User: The target is a protein adenylyltransferase from Gammaproteobacteria.

Target sequence: MVDKYGVGQDPYTYSNSSTLINKLGIKDSVELSELENQISTLAIAEIDFKPAPYDFSYLCLLHEKLFGDLYQWAGKIRTISISKQDTRFCQPEFIQKEANKLFKQLSKKDFFEQLGFDDFCQEMAEFYIELNMVHPFREGNGRTQRLLFEHLAIDCGYNLSFEGTSKDQWIESNIRGCLDCNYQPMTEIFTRSLSPII

Starting minibinder sequence: GLTFFEAFKIFKKRMRKLRIEQSAAKEAGDKATQERVKKEARDIYAELVEVLNNGDYTDSEISNVLSLIGYDLAEILK

This is the structural model for those sequences.
Amino acid sequence: MVDKYGVGQDPYTYSNSSTLINKLGIKDSVELSELENQISTLAIAEIDFKPAPYDFSYLCLLHEKLFGDLYQWAGKIRTISISKQDTRFCQPEFIQKEANKLFKQLSKKDFFEQLGFDDFCQEMAEFYIELNMVHPFREGNGRTQRLLFEHLAIDCGYNLSFEGTSKDQWIESNIRGCLDCNYQPMTEIFTRSLSPII
Amino acid sequence: GLTFFEAFKIFKKRMRKLRIEQSAAKEAGDKATQERVKKEARDIYAELVEVLNNGDYTDSEISNVLSLIGYDLAEILK
Repeated sequence: MVDKYGVGQDPYTYSNSSTLINKLGIKDSVELSELENQISTLAIAEIDFKPAPYDFSYLCLLHEKLFGDLYQWAGKIRTISISKQDTRFCQPEFIQKEANKLFKQLSKKDFFEQLGFDDFCQEMAEFYIELNMVHPFREGNGRTQRLLFEHLAIDCGYNLSFEGTSKDQWIESNIRGCLDCNYQPMTEIFTRSLSPII
Repeated sequence: GLTFFEAFKIFKKRMRKLRIEQSAAKEAGDKATQERVKKEARDIYAELVEVLNNGDYTDSEISNVLSLIGYDLAEILK
């Protein structure tokens, strides 16, 4: 869960609550979290693979498809500053520009389609960390970003599964990339998580 | 002969070039180029079918490559 960063009330939550305003009127944050997981899991099954090109609007579309039944703001850039622990994410007024820059860089690299495996793993890890620092939505960034990367992997001829990576390994890899610009831990996760499609 | 990944990458690159050209032709309203690109994409896909059927690939490998490159063809034909 990401926290609002800065002063003022969080427009995304109910009054005097940390529970996100939602289409179902659920006021209990634990109940909302459980339903969110169920809804997004079912939504994934209905999302068809789409080949490259990918841009920021596609990431927003994936978020809308995952969370549109639950949040009015699904698919829309957040309007507040957010952070997770010591990591401060992109300021709202720069999200569009920074995301467009990253996807333009991806396009210039031909969506990694011609890379050998080791370079592919490294480029995927670097792009993942850089996009994660943008964090465009109030919530649901991680699942949305992983889905995009699953599509990017398929487009390059690989299946991507993070089942073999523990929560602690995932958190540590993101911290090393985000705070230290050390992409090696995340590169190792991608290396063991990618397999050729047969 | 070509390996599974070599065939995939070669034909993926060829389709990607046509997708870029098709996008530009649609933006410019150039119907003649759009129709040429569609024909070339279908010809490239037919060539892929021939390459895969004449190579030493499993049925699963053939199906996977044809499916993945088929998504690019479908986008061009829209």

All structures and binding outcomes here are computed predictions, not measurements.

The first mutant is Lys12→Arg. In the binder's first helix, Lys12 rests against the target's Glu113 and Asp155 and forms a salt bridge with Asp155. How does arginine fare?

Advisor: It is predicted to bind far worse, so the starting design remains the running best. The mutant has no reliable modelled placement, which leaves its contacts unknown. Since arginine keeps the positive charge, the site may depend on lysine's particular reach and compact charged tip.

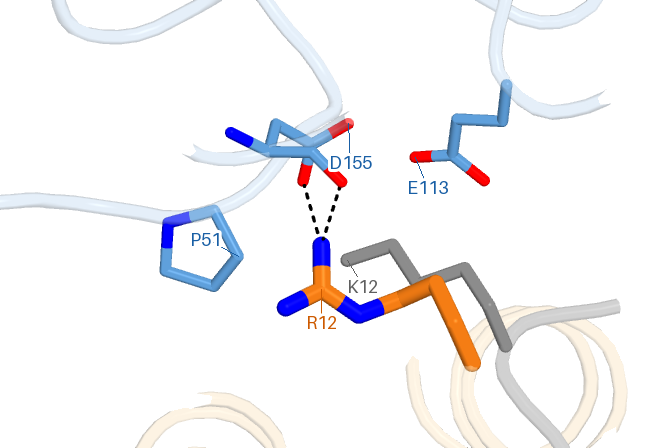
Lys12→Arg with the old side chain in gray, the new one in orange, and target residues Pro51, Glu113 and Asp155 in blue. Dashes in these pictures mark polar contacts in a single prediction; the text goes by what most predictions agree on, which may be fewer bonds.

User: Binder Phe5, near the start of that helix, lies against the target's Tyr158 and Pro196. What does Phe5→Arg do?

Advisor: This mutant is a better predicted binder and becomes the running best. Arg5 keeps the contact with Tyr158 and trades Pro196 for the target's Ile198, also hydrogen bonding to its backbone. Elsewhere, binder Arg19 gains contact with target Pro51, and binder Leu68 with target Ile197 and Ile198. A flexible chain may fit here more easily than a rigid ring.

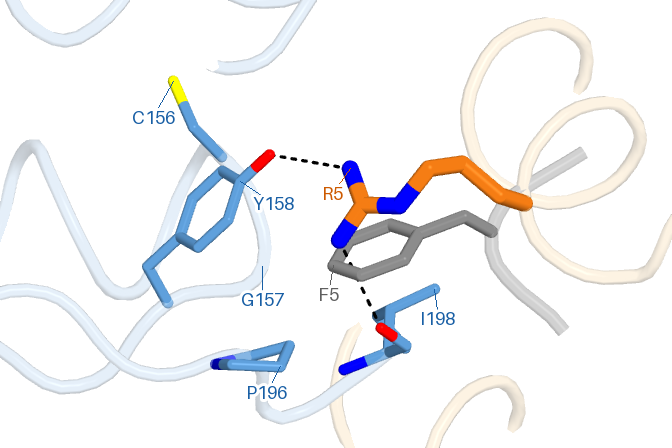
Phe5→Arg beside target residues Tyr158, Pro196 and Ile198.

User: With Arg5 carried forward, what about Lys12→Leu, at the lysine that touches target Glu113 and pairs with Asp155?

Advisor: The edit is expected to reduce affinity sharply and is not kept. No dependable bound arrangement emerges. Leucine cannot form a salt bridge, and it would probably leave the two acidic groups beside a nonpolar surface.

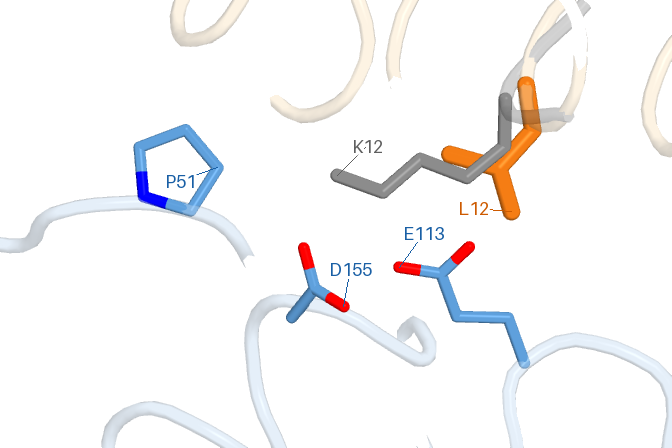
Lys12→Leu laid onto the earlier design's pose, with target Pro51, Glu113 and Asp155.

User: Binder Lys9 touches target Gln114, hydrogen bonds to it through its own backbone, and also bonds to the backbone of target Leu115. How does Lys9→Phe compare?

Advisor: It is a poorer predicted binder than the running best, so Lys9 stays. Phe9 leans on target Glu113 and makes neither hydrogen bond, while binder Phe8 loses contact with target Cys156. This target loop seems to suit a side chain that can donate a hydrogen bond, which phenylalanine cannot.

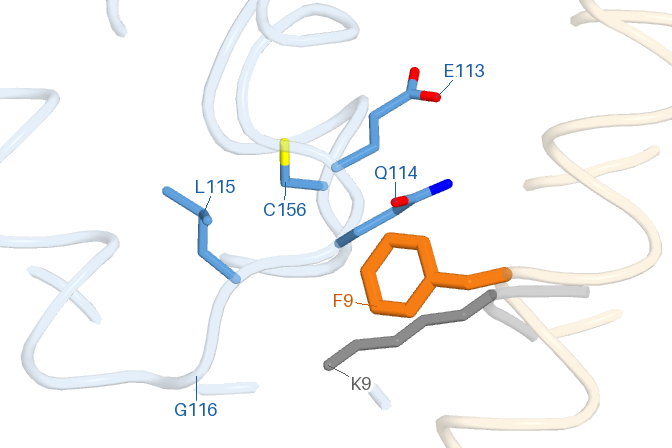
Lys9→Phe near target Glu113, Gln114, Leu115 and Cys156.

User: The ring of binder Phe8 sits against the target's Cys156, Gly157 and Ile198. What happens with Phe8→Val?

Advisor: That edit is computed to be strongly unfavorable and is dropped. The binder cannot be placed with confidence. Glycine has no side chain, so a flat ring can lie close against the target's backbone there, and valine is probably too short to cover the same surface.

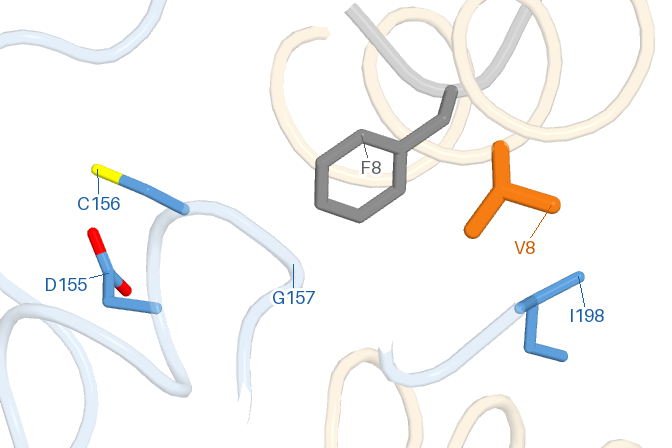
Phe8→Val with target Cys156, Gly157 and Ile198.

User: Farther along the first helix, Arg19 hydrogen bonds to the backbone of target Pro51 and Ala52 and touches Pro51 and Pro53. It also lies near the like charge of target Lys50. What about Arg19→Ala?

Advisor: The mutant is predicted to bind much worse, leaving the running best unchanged. Its position on the target is uncertain. Alanine removes any repulsion from Lys50, but a lone methyl group likely gives up the contact with this proline-rich loop.

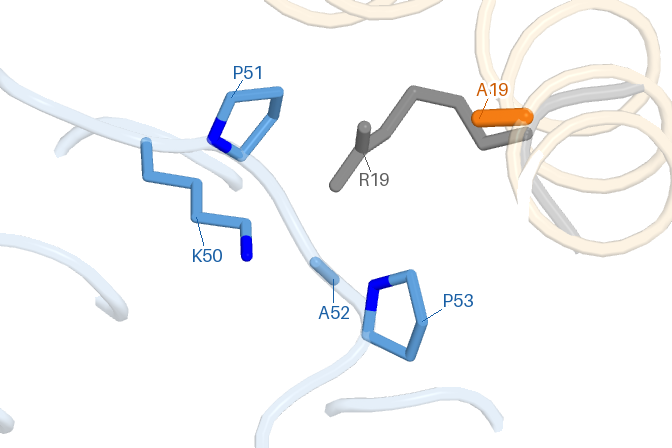
Arg19→Ala laid onto the earlier design's pose, with target Lys50, Pro51, Ala52 and Pro53.

User: And Phe8→Ala, replacing the ring that meets target Cys156, Gly157 and Ile198?

Advisor: A large loss of affinity is expected, so Phe8 is retained. Ala8 only grazes Ile198, and binder Leu68 loses its contact with target Ile197. Removing the ring appears to uncover the patch and may loosen the neighboring packing too.

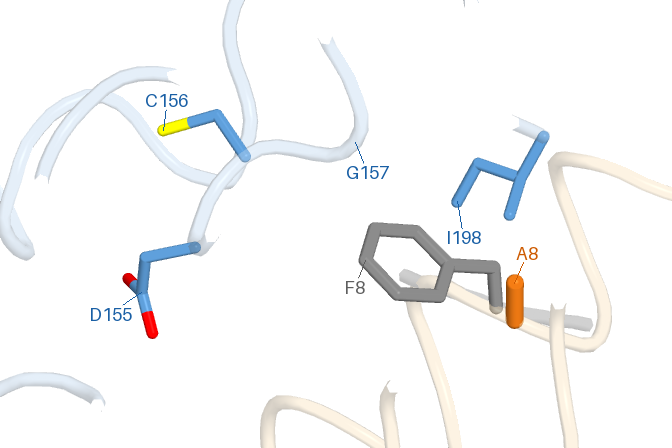
Phe8→Ala facing target Cys156, Gly157 and Ile198.

User: Phe8→Leu offers a different hydrophobic side chain to those same three target residues. How does it do?

Advisor: It is a far poorer predicted binder and is set aside. There is no trustworthy complex from which to read contacts. Taken with valine and alanine, leucine suggests that being hydrophobic is not enough, and that the ring's size or flat face matters.

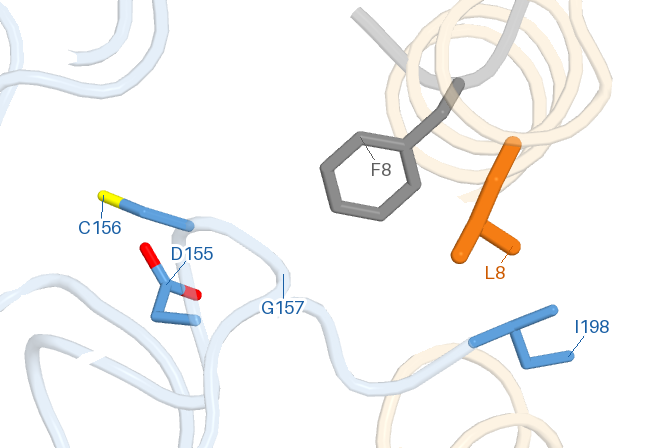
Phe8→Leu alongside target Cys156, Gly157 and Ile198.

User: Binder Phe4, a helical turn earlier, rests on target Ile198. What comes of Phe4→Ala?

Advisor: This edit is expected to enhance affinity greatly, and the running best now carries Phe4→Ala/Phe5→Arg. Ala4 hardly reaches Ile198. Binder Arg5 loses both its packing and its hydrogen bond with that residue, and binder Arg19 no longer lies against target Pro51. These losses do not explain the gain. The bulky ring may have crowded the end of the target chain, but that is conjecture.

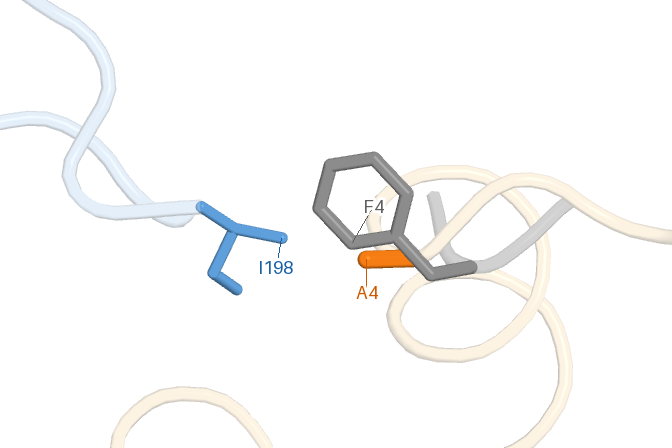
Phe4→Ala next to target Ile198.

User: In this running best, binder Arg19 hydrogen bonds to the backbone of target Ala52. What is the prediction for Arg19→Gln?

Advisor: It is predicted to bind better, so Gln19 joins Ala4 and Arg5 in the running best. Gln19 settles against target Pro53 without the bond to Ala52, and binder Lys12 gains a hydrogen bond to the backbone of target Asp155. Given the earlier alanine result, the position seems to need enough length to reach the loop. Glutamine may supply that without bringing a positive charge near target Lys50.

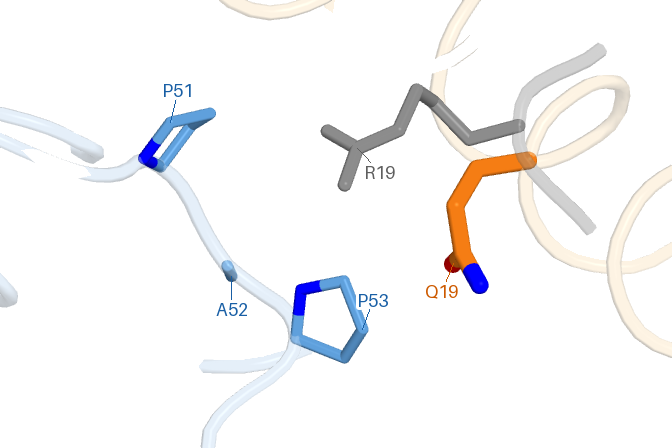
Arg19→Gln with target Pro51, Ala52 and Pro53.

User: Binder Lys9 still touches target Gln114 and has hydrogen bonds to it and to the Leu115 backbone. What about Lys9→Arg?

Advisor: Predicted binding is about the same, and the running best keeps lysine. Arg9 reproduces those contacts. Binder Arg5 picks up contact with target Gly157 and Ile198 but loses a hydrogen bond to Tyr158. Unlike phenylalanine, either long, positively charged donor apparently serves at position 9.

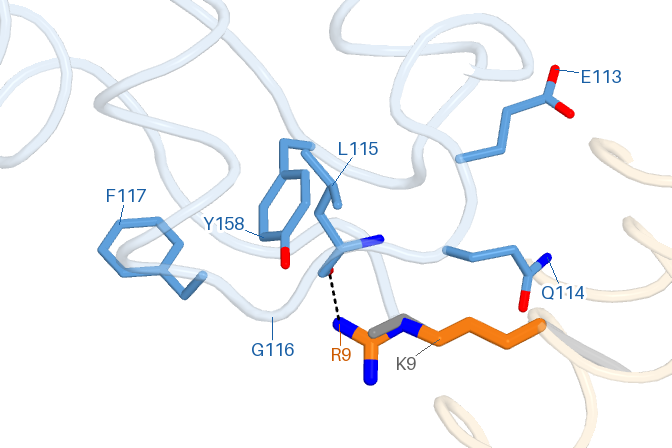
Lys9→Arg near target Gln114, Leu115 and Tyr158.

User: Binder Arg16, also on the first helix, forms salt bridges with target Glu113 and Asp155, touches Ala52 and Phe111, and hydrogen bonds to the Ala52 backbone. How does Arg16→Tyr fare?

Advisor: The edit is computed to be highly unfavorable and is not carried forward. Tyr16 lies against target Asp110 and Phe111, with neither the salt bridges nor the hydrogen bond. Binder Lys12 also loses its bond to the Asp155 backbone, and binder Gln19 leaves target Pro53. Aromatic packing seems a poor substitute for charge pairing in this acidic patch.

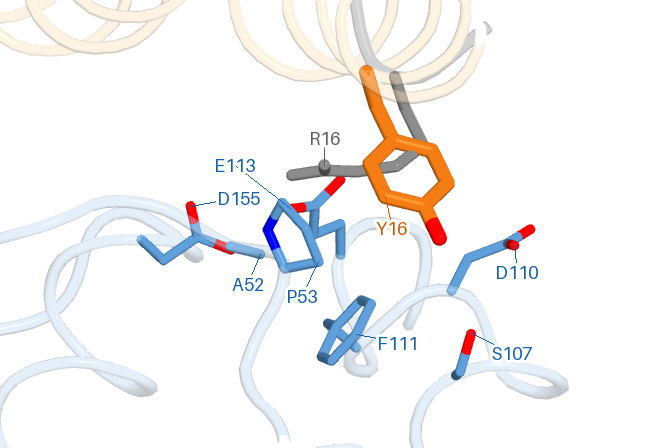
Arg16→Tyr among target Ala52, Asp110, Phe111, Glu113 and Asp155.

User: Binder Arg5 now lies along target Tyr158, hydrogen bonding to it and to the backbone of Cys156 and Gly157. What does Arg5→Met do?

Advisor: Expected affinity is essentially unchanged, so Arg5 stays. Met5 keeps the packing on Tyr158 without the hydrogen bonds, and binder Lys9 stops packing against target Gln114. This suggests that arginine's earlier advantage over phenylalanine owes more to a long, flexible shape than to charge or hydrogen bonding.

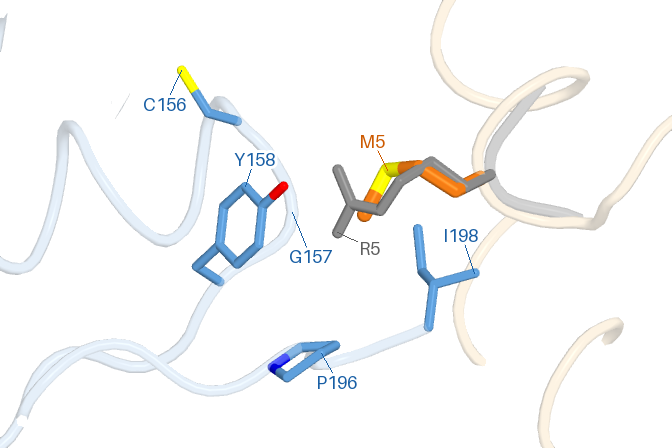
Arg5→Met beside target Cys156, Gly157 and Tyr158.

User: What about Arg16→Val, at the arginine that links target Glu113 and Asp155 and reaches Ala52 and Phe111?

Advisor: This mutant is a much poorer predicted binder, and Arg16 remains. Val16 touches only Phe111, and binder Lys12 again loses its bond to the Asp155 backbone. A small neutral residue and a large one both fare badly, which points to arginine's combination of charge and reach as the likely requirement.

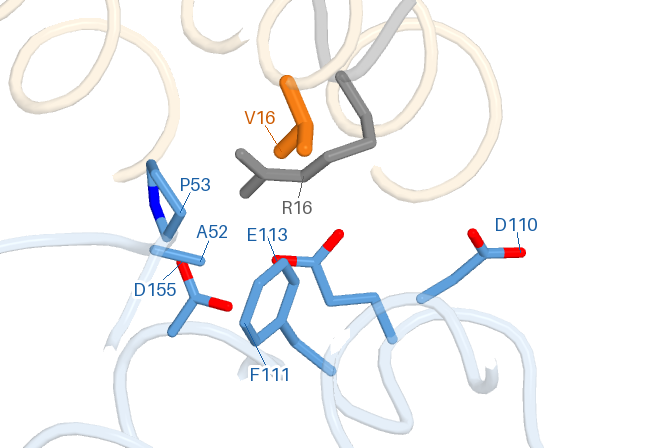
Arg16→Val with target Ala52, Phe111, Glu113 and Asp155.

User: In the running best, binder Lys12 lies against target Glu113 and Asp155, forms salt bridges with both, and bonds to the Asp155 backbone. How does Lys12→Val compare?

Advisor: It is predicted to bind far worse, so the running best stands. The modelled complex is too uncertain to describe. Valine is short, uncharged and less suited to a helix, and presumably cannot replace any of lysine's polar interactions.

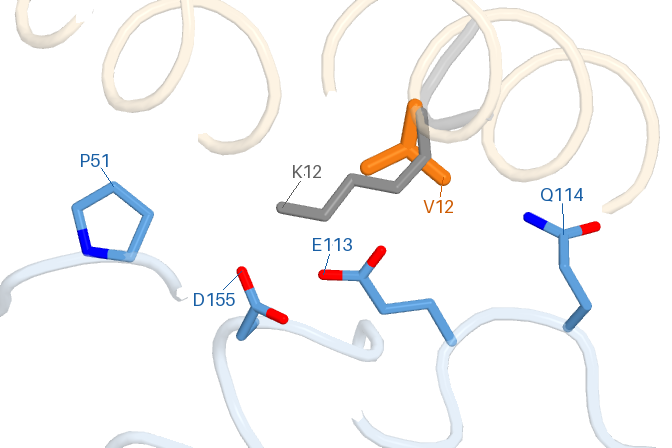
Lys12→Val laid onto the earlier design's pose, with target Glu113, Gln114 and Asp155.

User: Lys12→Tyr puts a ring with a hydroxyl group where the lysine pairs with target Glu113 and Asp155. What is the outcome?

Advisor: The edit is expected to reduce affinity severely and is not adopted. No convincing placement is found. Tyrosine can donate a hydrogen bond, but it is bulky and neutral. Together with arginine, leucine and valine, it suggests that the site needs both lysine's charge and its slender shape.

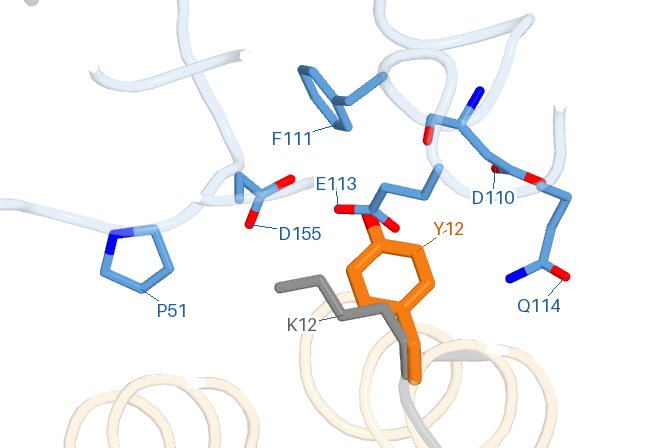
Lys12→Tyr laid onto the earlier design's pose, with target Phe111, Glu113 and Asp155.

User: Which design is best overall?

Advisor: It is Phe4→Ala/Phe5→Arg/Arg19→Gln, a far better predicted binder than the starting design, with a confidently modelled interface.

Final sequence: GLTAREAFKIFKKRMRKLQIEQSAAKEAGDKATQERVKKEARDIYAELVEVLNNGDYTDSEISNVLSLIGYDLAEILK

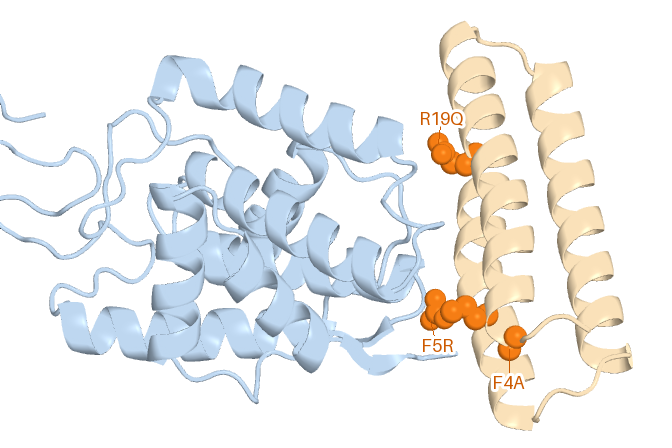
The whole final complex, with the target in pale blue, the binder in pale orange, and the side chains changed by Phe4→Ala/Phe5→Arg/Arg19→Gln as orange spheres.

User: What does this target want from a binder?

Advisor: The predictions favor a first helix anchored by Phe8, Lys12 and Arg16. The ring covers target Cys156, Gly157 and Ile198, while the two basic side chains pair with target Glu113 and Asp155. Every replacement tried at these positions carries a large predicted cost.

Around that core, the predictions favor a small residue at binder position 4 and a long, flexible one, arginine or methionine, at position 5 against target Tyr158. Lysine or arginine suits position 9, by target Gln114 and Leu115, and glutamine suits position 19, against target Pro53. The binder's third helix adds Asn64, Val65 and Leu68 around target Ile197 and Ile198, and Tyr71 and Glu75 by target Pro51, although no edit tests their importance.

The changes to avoid, by these predictions, are smaller aliphatic residues at position 8, neutral ones at 12 or 16, phenylalanine at 4, 5 or 9, and trimming position 19 to alanine. Even arginine at 12 is disfavored, so shape appears to matter along with charge.